# Fitting a helical minibinder to a DUF3343 domain

A protein surface that mixes exposed hydrocarbon with charged side chains and backbone polar groups poses a double problem. A partner must cover the nonpolar parts closely while compensating the polar parts for the water they lose. The site considered here, on a DUF3343 domain-containing protein from Atopobiaceae, is such a surface, and its partner is a 94-residue minibinder.

Target sequence: MGLATYVATFFSHFGAIKTRGLLREAGIDATLMPVPRALSSSCGTCLRYQARSAAPLGQDQMGEVEQIAEERDGAYAIVWGAEE

Starting binder sequence: SIYALLALLFSEKDIEDFIEKFRDPYVKAYNENLDKPEVAVKMIKEALKHFPFVPENMRDDFIDAVEDLLQHPNAANLIVDMLEDFLISALKNQ

A model of the two together, with the target as the first chain:
């Protein structure tokens, strides 16, 4: 399975900034951007990255992440979400 | 609002200084220089010297985040929201 493009949304800007740094330390090129209109989020900042899986840092990091969508042809499909 | 939290923890002068010396000039400069994102980065770096809202161990990550966001139109309000989140966090930790 090759690289796919993901967009993660966060509960706060702190989570977005920190997760960007952690992905970079893991060798994953990740950039922050405003949340696209097609996605709903608790904060207005999201993280776009290319990886072989949606959650490359394991589940203990995912406490900051609200949702992860896969970006396909300019559209988004939710592939992971935090529990209610 | 951010102003209600500031009033609980900071003097009116501190709130006035933040608005006059950072927030209003940043929004004005950003709106006037949308094609020059380096102006926003310079203003944020100057603000961090005077208003240490962002912890030292996060300042490089924060500046990198600003640079990412400035590649997108309509990022000005988001950067202000982000700075206000750091201000709120700093107030809660005092």
């Amino acid at each position: 399975m090759g690289l796919a493009t993901y967009v993660a949304t966060f509960f706060s800007h702190f989570g977005a900034i920190k997760t960007r740094g952690l992905l970079r330390e893991a060798g994953i090129d990740a950039t922050l951007m405003p949340v696209p209109r097609a996605l709903s989020s608790s904060c207005g900042t999201c993280l776009r990255y290319q990886a072989r899986s949606a959650a490359p840092l394991g589940q203990d990091q995912m406490g900051e992440v609200e949702q992860i969508a896969e970006e396909r042809d300019g559209a988004y499909a939710i592939v992971w979400g935090a529990e209610e | 609002s951010i102003y209600a939290l500031l009033a609980l923890l900071f003097s009116e002068k501190d709130i006035e200084d933040f608005i006059e010396k950072f927030r209003d000039p940043y929004v004005k400069a950003y709106n006037e220089n949308l094609d020059k994102p380096e102006v926003a980065v310079k203003m944020i770096k100057e603000a961090l010297k005077h208003f240490p809202f962002v912890p030292e161990n996060m300042r490089d990550d924060f500046i990198d985040a600003v640079e990412d966001l400035l590649q997108h139109p309509n990022a000005a309000n988001l950067i202000v929201d982000m700075l206000e989140d750091f201000l709120i966090s700093a107030l809660k930790n005092q």

The target presents His13, Phe14, Ile17 and Arg20 on a helix, Thr31 through Pro34 and Thr45 on strands, and Gly44 in a loop. The starting binder meets them with helices 4 and 5 and the connecting loop.

All structures and binding outcomes here are computational predictions, not measurements. Each mutant is made from and compared with the baseline, the best design up to that point, and every replacement is in the binder.

## 1. p.Leu78His

The replacement p.Leu78His, in helix 5, is predicted to leave binding about the same. Leucine rests against the target's Pro34 and Gly44. Histidine keeps these neighbours, reaches Thr45 and forms a hydrogen bond to the Gly44 backbone, while binder Asp64 loses its salt bridge to target Arg24. The new bond may only repay the cost of desolvating a polar ring. Leu78 stays.

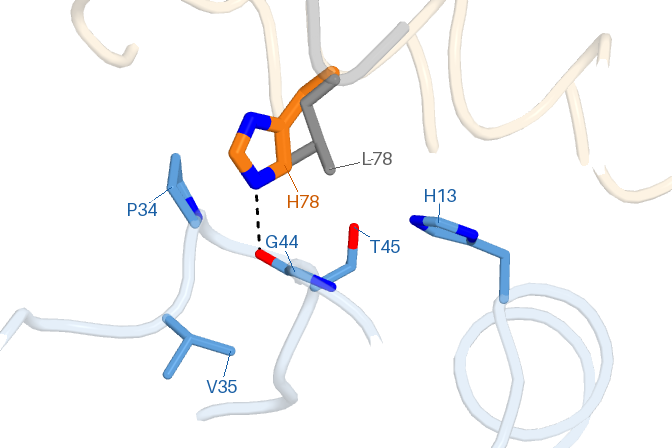
Binder p.Leu78His, with the old side chain in gray, the new one in orange, and target His13, Pro34, Val35, Gly44 and Thr45 in blue. In every panel, a dashed line is a polar contact in that particular model; the text counts only contacts that most of the models share.

## 2. p.Met58Leu/p.Asp68Ser

The helix 4 mutant p.Met58Leu/p.Asp68Ser ranks lower than the baseline and is dropped. Met58 ordinarily lies against target Phe14. Asp68 pairs with target Arg20, touches Thr31 and Leu32, and hydrogen-bonds to the Leu32 backbone. The mutant cannot be placed reliably, so its contacts are unknown. Serine lacks the charge and reach of aspartate, a plausible cause, but the effects of the two replacements cannot be separated.

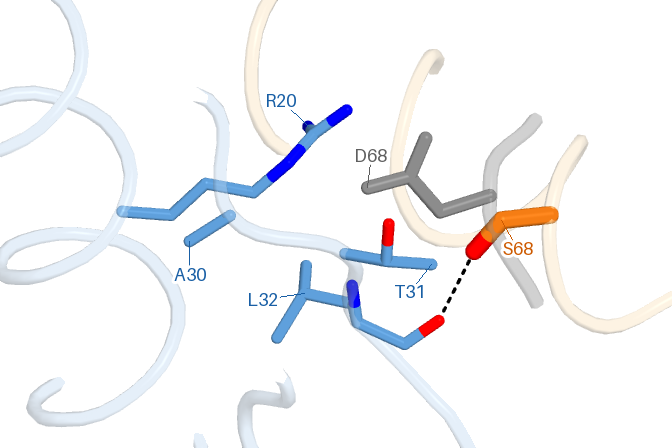
The p.Asp68Ser replacement with target Arg20, Ala30, Thr31 and Leu32.

## 3. p.Leu78Tyr

With p.Leu78Tyr, binding is predicted to weaken greatly. Leucine's fit against target Pro34 and Gly44 gives way to a complex of uncertain geometry. Since histidine is tolerated, neither a ring nor a polar group seems forbidden in itself. More probably, tyrosine extends too far for a space bordered by the target's backbone. The baseline is unchanged.

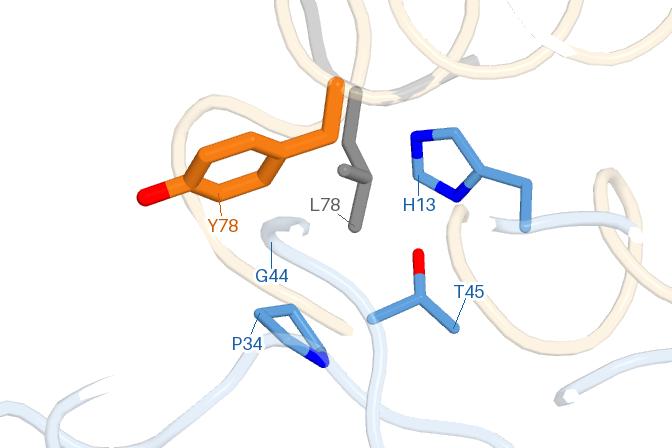
The p.Leu78Tyr mutant laid onto the earlier design's pose, with target His13, Pro34, Gly44 and Thr45.

## 4. p.Ser89Tyr

Further along helix 5, p.Ser89Tyr ranks level with the baseline. Serine and tyrosine both touch target Phe14, and the salt bridge from binder Asp64 to target Arg24 again disappears. Neighbouring aromatic rings can associate favorably, but this position may be too exposed for the larger side chain to bury much more surface. Ser89 is retained.

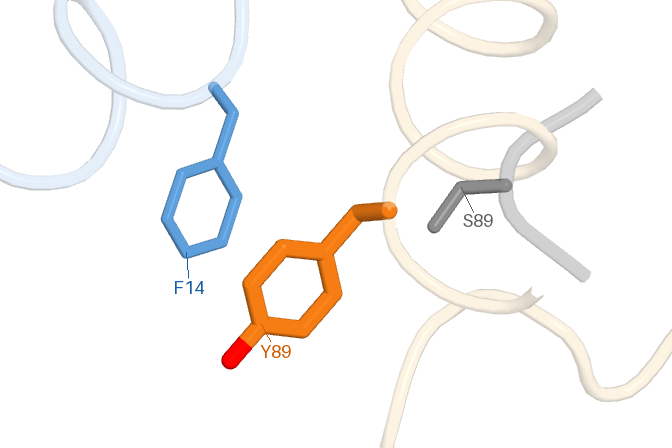
The p.Ser89Tyr replacement beside target Phe14.

## 5. p.Asp68Thr/p.Leu69Arg

The paired replacement p.Asp68Thr/p.Leu69Arg is expected to hurt binding. In the baseline, these helix 4 neighbours meet the target's strand: Asp68 links the Leu32 backbone with Arg20, and Leu69 covers Leu32 and Met33. No dependable arrangement emerges for the mutant. It removes a negative charge near an arginine and puts a positive one on a nonpolar patch, and either change could be responsible. Neither is kept.

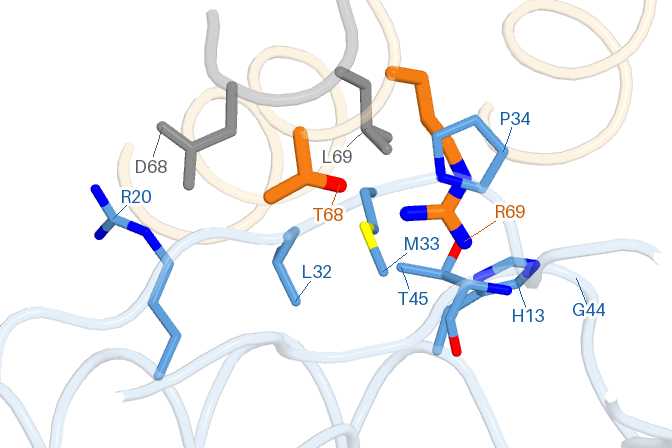
The p.Asp68Thr/p.Leu69Arg mutant superimposed on the earlier design's pose, with target His13, Arg20, Leu32, Met33, Pro34, Gly44 and Thr45.

## 6. p.Leu78Phe

The mutant p.Leu78Phe ranks far lower than the baseline. Where leucine fits against target Pro34 and Gly44, phenylalanine yields no trustworthy bound structure. Because it is tyrosine without the hydroxyl, the shared outcome suggests that the six-membered ring is itself too much for this space. Leucine remains.

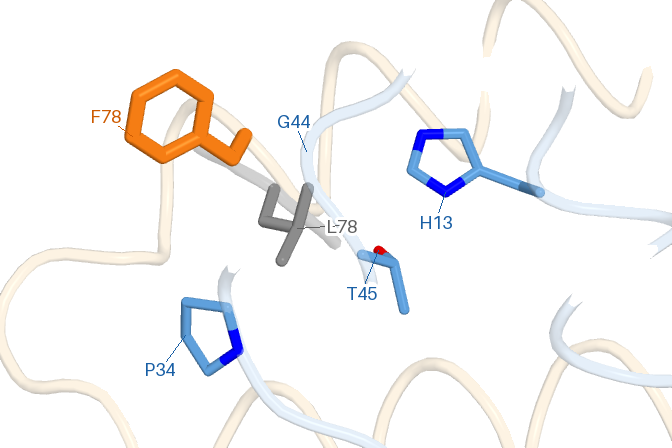
The p.Leu78Phe mutant overlaid on the earlier design's pose, with target His13, Pro34, Gly44 and Thr45.

## 7. p.Ala65Ser

In helix 4, p.Ala65Ser is predicted to boost binding greatly. Alanine touches only target Ile17, whereas serine keeps that contact and also hydrogen-bonds to Arg20. A small hydroxyl seems well suited to this boundary between hydrocarbon and charge, supplying a polar partner with little added bulk.

The surroundings adjust as well. Binder Leu69 reaches target Pro34, and binder Asp85 gains a hydrogen bond to the backbone of target Phe14, while binder His72 and Phe86 release target Met33 and Phe14, respectively. Part of the gain may therefore come from a reseating of the interface. This mutant becomes the baseline.

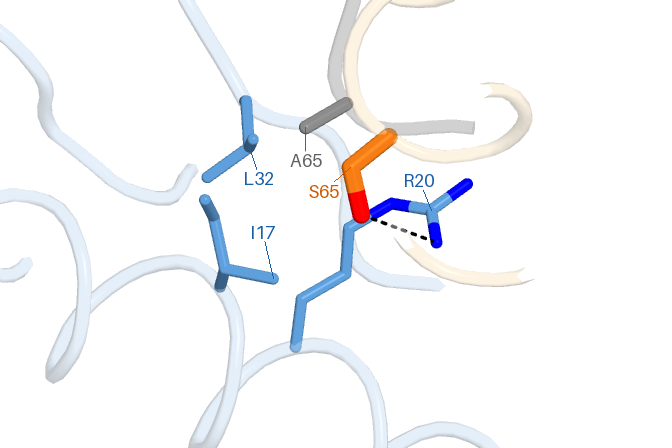
The p.Ala65Ser replacement with target Ile17, Arg20 and Leu32.

## 8. p.Glu56Gln

No appreciable change in binding is predicted for p.Glu56Gln. Neither glutamate nor glutamine at this helix 4 position makes lasting contact with the target, so removing the charge appears to disturb nothing at the interface. The baseline keeps Glu56.

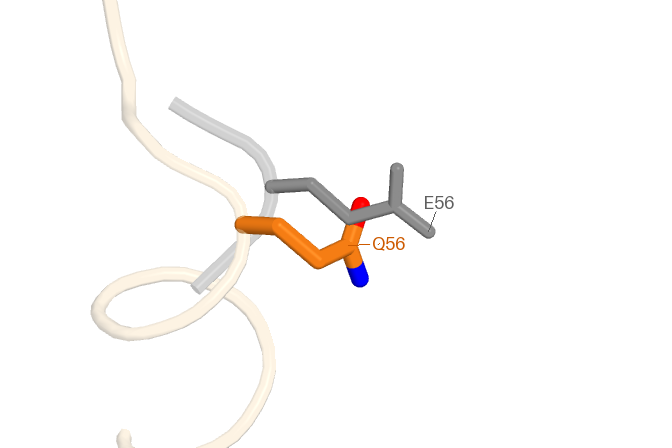
The p.Glu56Gln replacement, with no target residue close enough to be drawn.

## 9. p.Asp68Trp

The replacement p.Asp68Trp is predicted to diminish binding sharply. Aspartate's carboxylate serves both the charge of target Arg20 and the backbone of Leu32. A bulky, neutral indole cannot reproduce that arrangement and may crowd the strand, although the mutant's placement is too uncertain to show a clash. Unlike the earlier paired replacements, this one implicates position 68 alone. Asp68 stays.

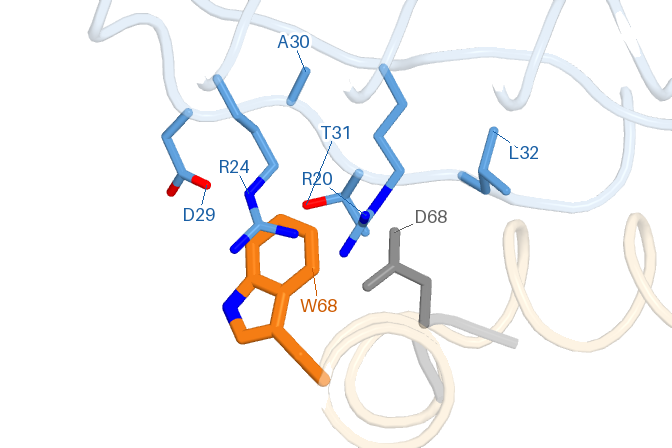
The p.Asp68Trp mutant laid onto the earlier design's pose, with target Arg20, Arg24, Asp29, Ala30, Thr31 and Leu32.

## 10. p.Leu78Met

A large loss of binding is predicted for p.Leu78Met, which is set aside. In the current baseline, Leu78 nestles among target His13, Pro34 and Gly44; with methionine, the complex has no well-defined geometry. The two residues are similar in volume and both hydrophobic, so shape probably matters. Methionine, phenylalanine and tyrosine can all reach further than leucine or the tolerated histidine.

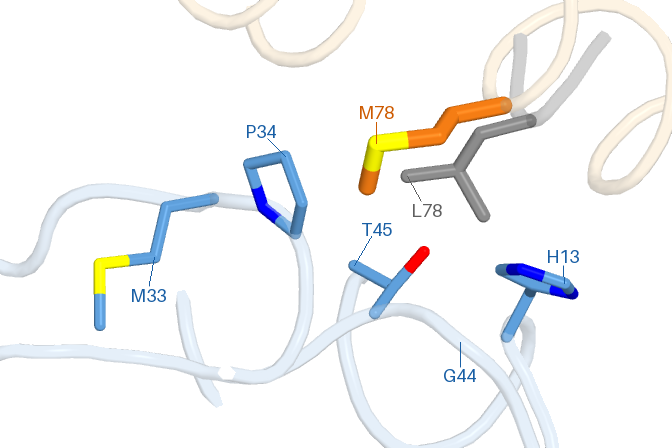
The p.Leu78Met replacement with target His13, Met33, Pro34, Gly44 and Thr45.

## 11. p.Phe62Leu

The helix 4 replacement p.Phe62Leu is predicted to strengthen binding. Phenylalanine lies against target Ile17, which leucine only grazes. Relative to the baseline, however, binder Met58 gains contact with target Phe14, binder Met82 with Thr45, and binder Phe86 with Ile17. Binder Asp64 loses its salt bridge to target Arg20.

The smaller side chain may let the neighbouring hydrophobic residues settle more closely, outweighing what is given up. Leu62 joins Ser65 in the baseline.

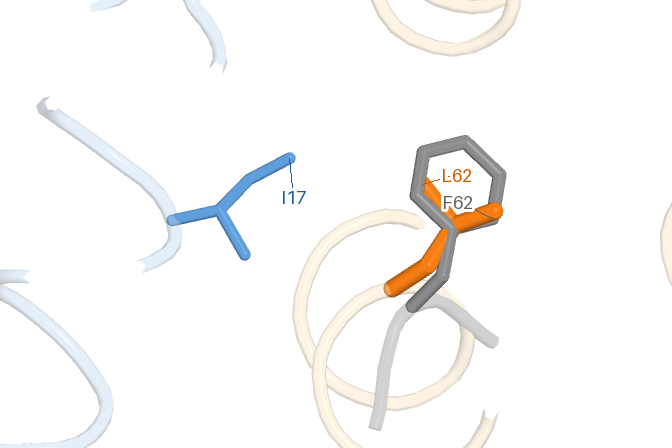
The p.Phe62Leu replacement beside target Ile17.

## 12. p.Glu56Gln

Made on the baseline containing Leu62, p.Glu56Gln again ranks about the same. Position 56 has no persistent target partner with either side chain, so the repacking nearby apparently gives it no new role. The replacement is not adopted here.

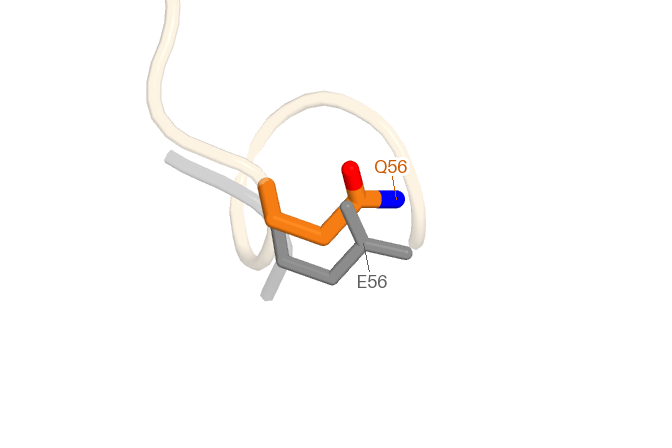
A close view of p.Glu56Gln, with no target residue within drawing distance.

## 13. p.Leu69Tyr

The replacement p.Leu69Tyr is expected to hurt binding severely. Leucine spans target Leu32, Met33 and Pro34, a nonpolar stretch of strand, while the tyrosine mutant cannot be positioned with confidence. A long, polar-tipped side chain probably fits this patch poorly. That reading also suits the arginine of mutant 5, although it was not tested alone. Leu69 is kept.

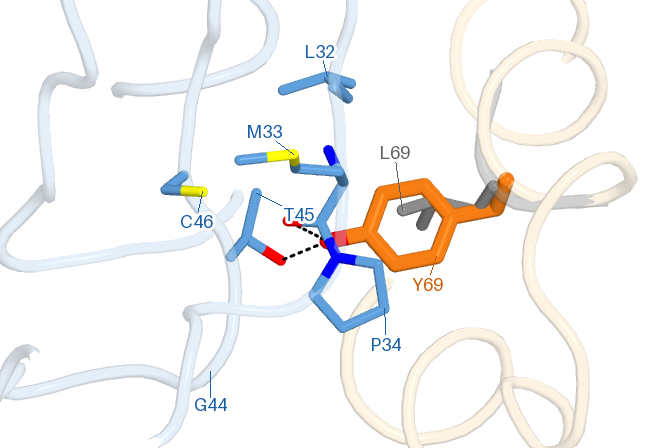
The p.Leu69Tyr replacement with target Leu32, Met33, Pro34, Gly44, Thr45 and Cys46.

## 14. p.Leu8Ser

In helix 1, p.Leu8Ser leaves predicted binding essentially unchanged. Neither residue engages the target consistently. Exchanging a helical leucine for serine can cost folding stability, which a ranking of interfaces need not reveal. The baseline retains Leu8.

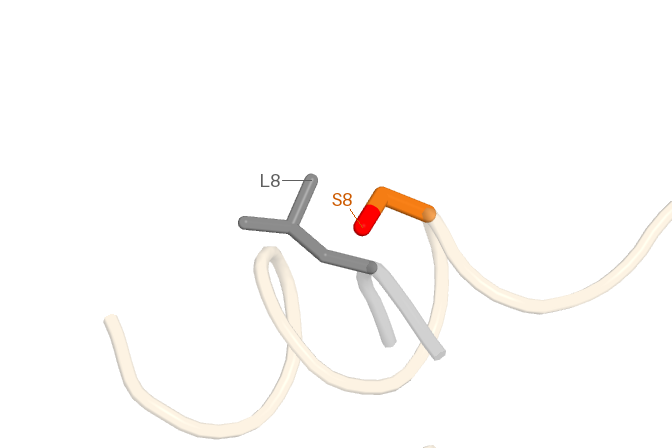
The p.Leu8Ser replacement, with no target residue near enough to appear.

## 15. p.Met82Tyr

The helix 5 mutant p.Met82Tyr ranks far lower and is discarded. Methionine lies among target His13, Ile17 and Thr45, where helix meets strand. Its flexible chain can presumably follow that junction as a rigid aromatic ring cannot, though no reliable model of the mutant complex is available to confirm this.

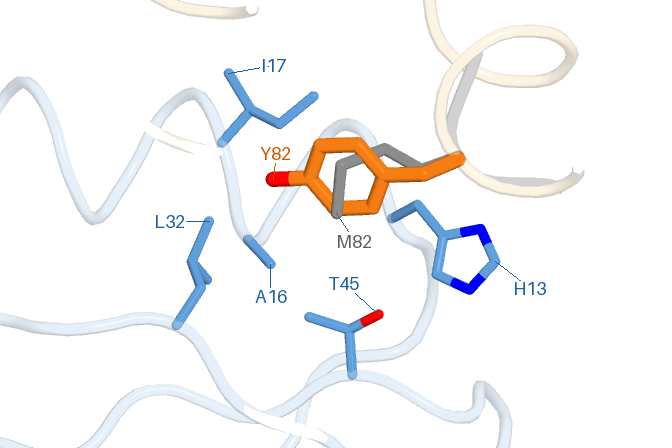
The p.Met82Tyr replacement with target His13, Ala16, Ile17, Leu32 and Thr45.

## 16. p.Glu56Gln/p.Ala75Thr

The combination p.Glu56Gln/p.Ala75Thr is expected to help binding. Position 56 still has no regular contact with the target. In the binder's loop, Ala75 has none either, but threonine just brushes target Pro34.

Because p.Glu56Gln alone is neutral on this same baseline, Thr75 is the likelier source of the gain, though cooperation between the two is not excluded. So faint a contact does not fully explain the result. Both replacements enter the baseline.

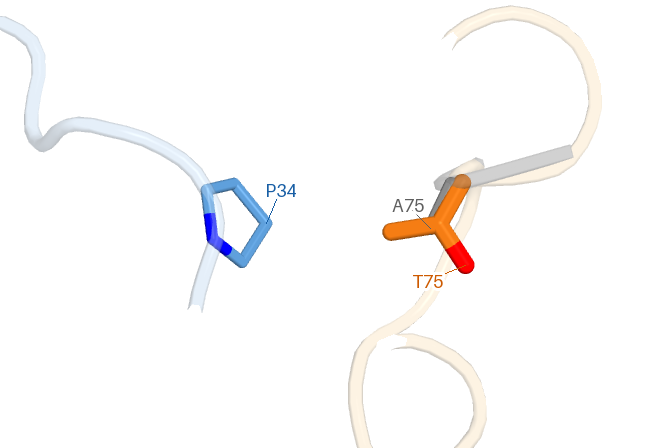
The p.Ala75Thr replacement beside target Pro34.

## 17. p.Ser89Asn

With p.Ser89Asn, the design ranks alongside the baseline. Asparagine touches target Phe14, as serine does, and its amide picks up no hydrogen bond to the target. The extra polar group appears to have nothing to do, and serine stays.

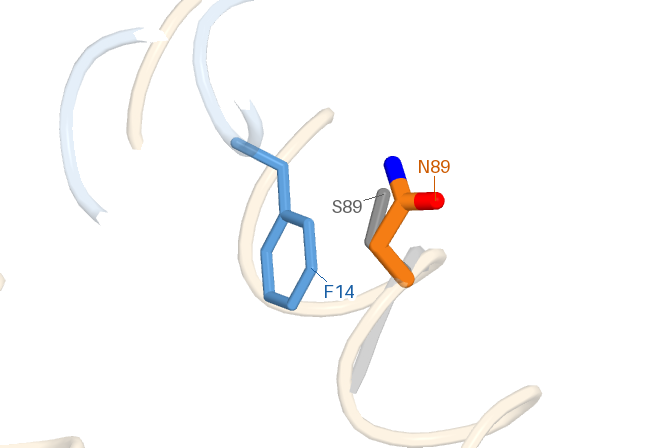
The p.Ser89Asn replacement next to target Phe14.

## 18. p.Ser89Met

The replacement p.Ser89Met is expected neither to help nor to hurt, and is not carried forward. Methionine preserves serine's contact with target Phe14. Hydroxyl, amide, aromatic and thioether side chains thus all fare alike, which suggests a permissive position at the rim of the interface.

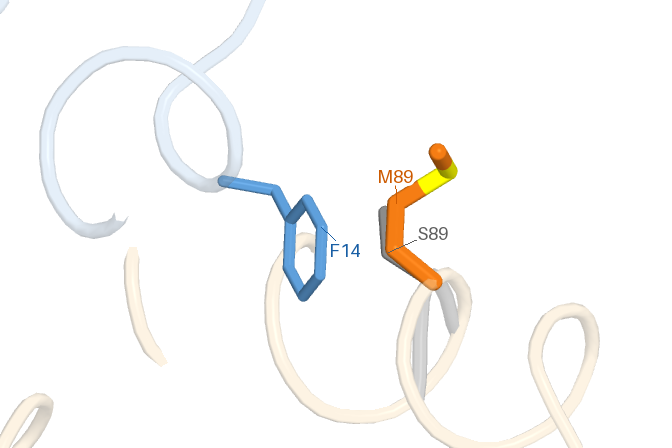
The p.Ser89Met replacement with target Phe14.

## The resulting design

The best design is mutant 16, which carries p.Glu56Gln/p.Phe62Leu/p.Ala65Ser/p.Ala75Thr relative to the start. It ranks far higher than the starting binder, and its interface is predicted with confidence.

Final binder sequence: SIYALLALLFSEKDIEDFIEKFRDPYVKAYNENLDKPEVAVKMIKEALKHFPFVPQNMRDDLIDSVEDLLQHPNTANLIVDMLEDFLISALKNQ

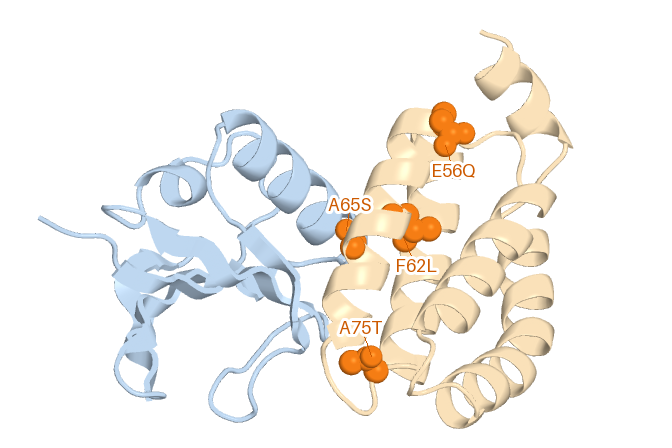
The whole final complex, with the target in pale blue, the binder in pale orange and the side chains that differ from the start as orange spheres.

## What this target asks of a binder

The predictions favor closely fitted aliphatic side chains at the centre of the interface. Binder Leu69 covers target Leu32 and Met33, binder Leu78 sits among His13, Pro34 and Gly44, and binder Met82 connects His13 and Ile17 with Thr45. Around them, binder Met58 and Phe86 cover target Phe14, and binder His72 meets Met33 and Pro34, although none of these outer residues is varied alone.

The favored polar groups are short. Binder Asp68 engages target Arg20 and the Leu32 backbone, while binder Asp85, which is untested, hydrogen-bonds to the backbone of target His13 and Phe14. Serine at binder position 65 gives the largest predicted gain, yet its bond to Arg20 is not among the steady contacts of the final model, so its mechanism remains uncertain. Leucine is preferred to phenylalanine at position 62, and Thr75 is favored in the company of Gln56. Binder positions 8, 56 and 89 are indifferent to the single replacements tried, and the salt bridges of Asp64 appear dispensable.

The predictions argue against giving up the binder's carboxylate at 68, placing tyrosine at 69 or 82, or lengthening residue 78 to methionine, phenylalanine or tyrosine. At this site they favor matching shape and small, well-placed polar groups over added bulk.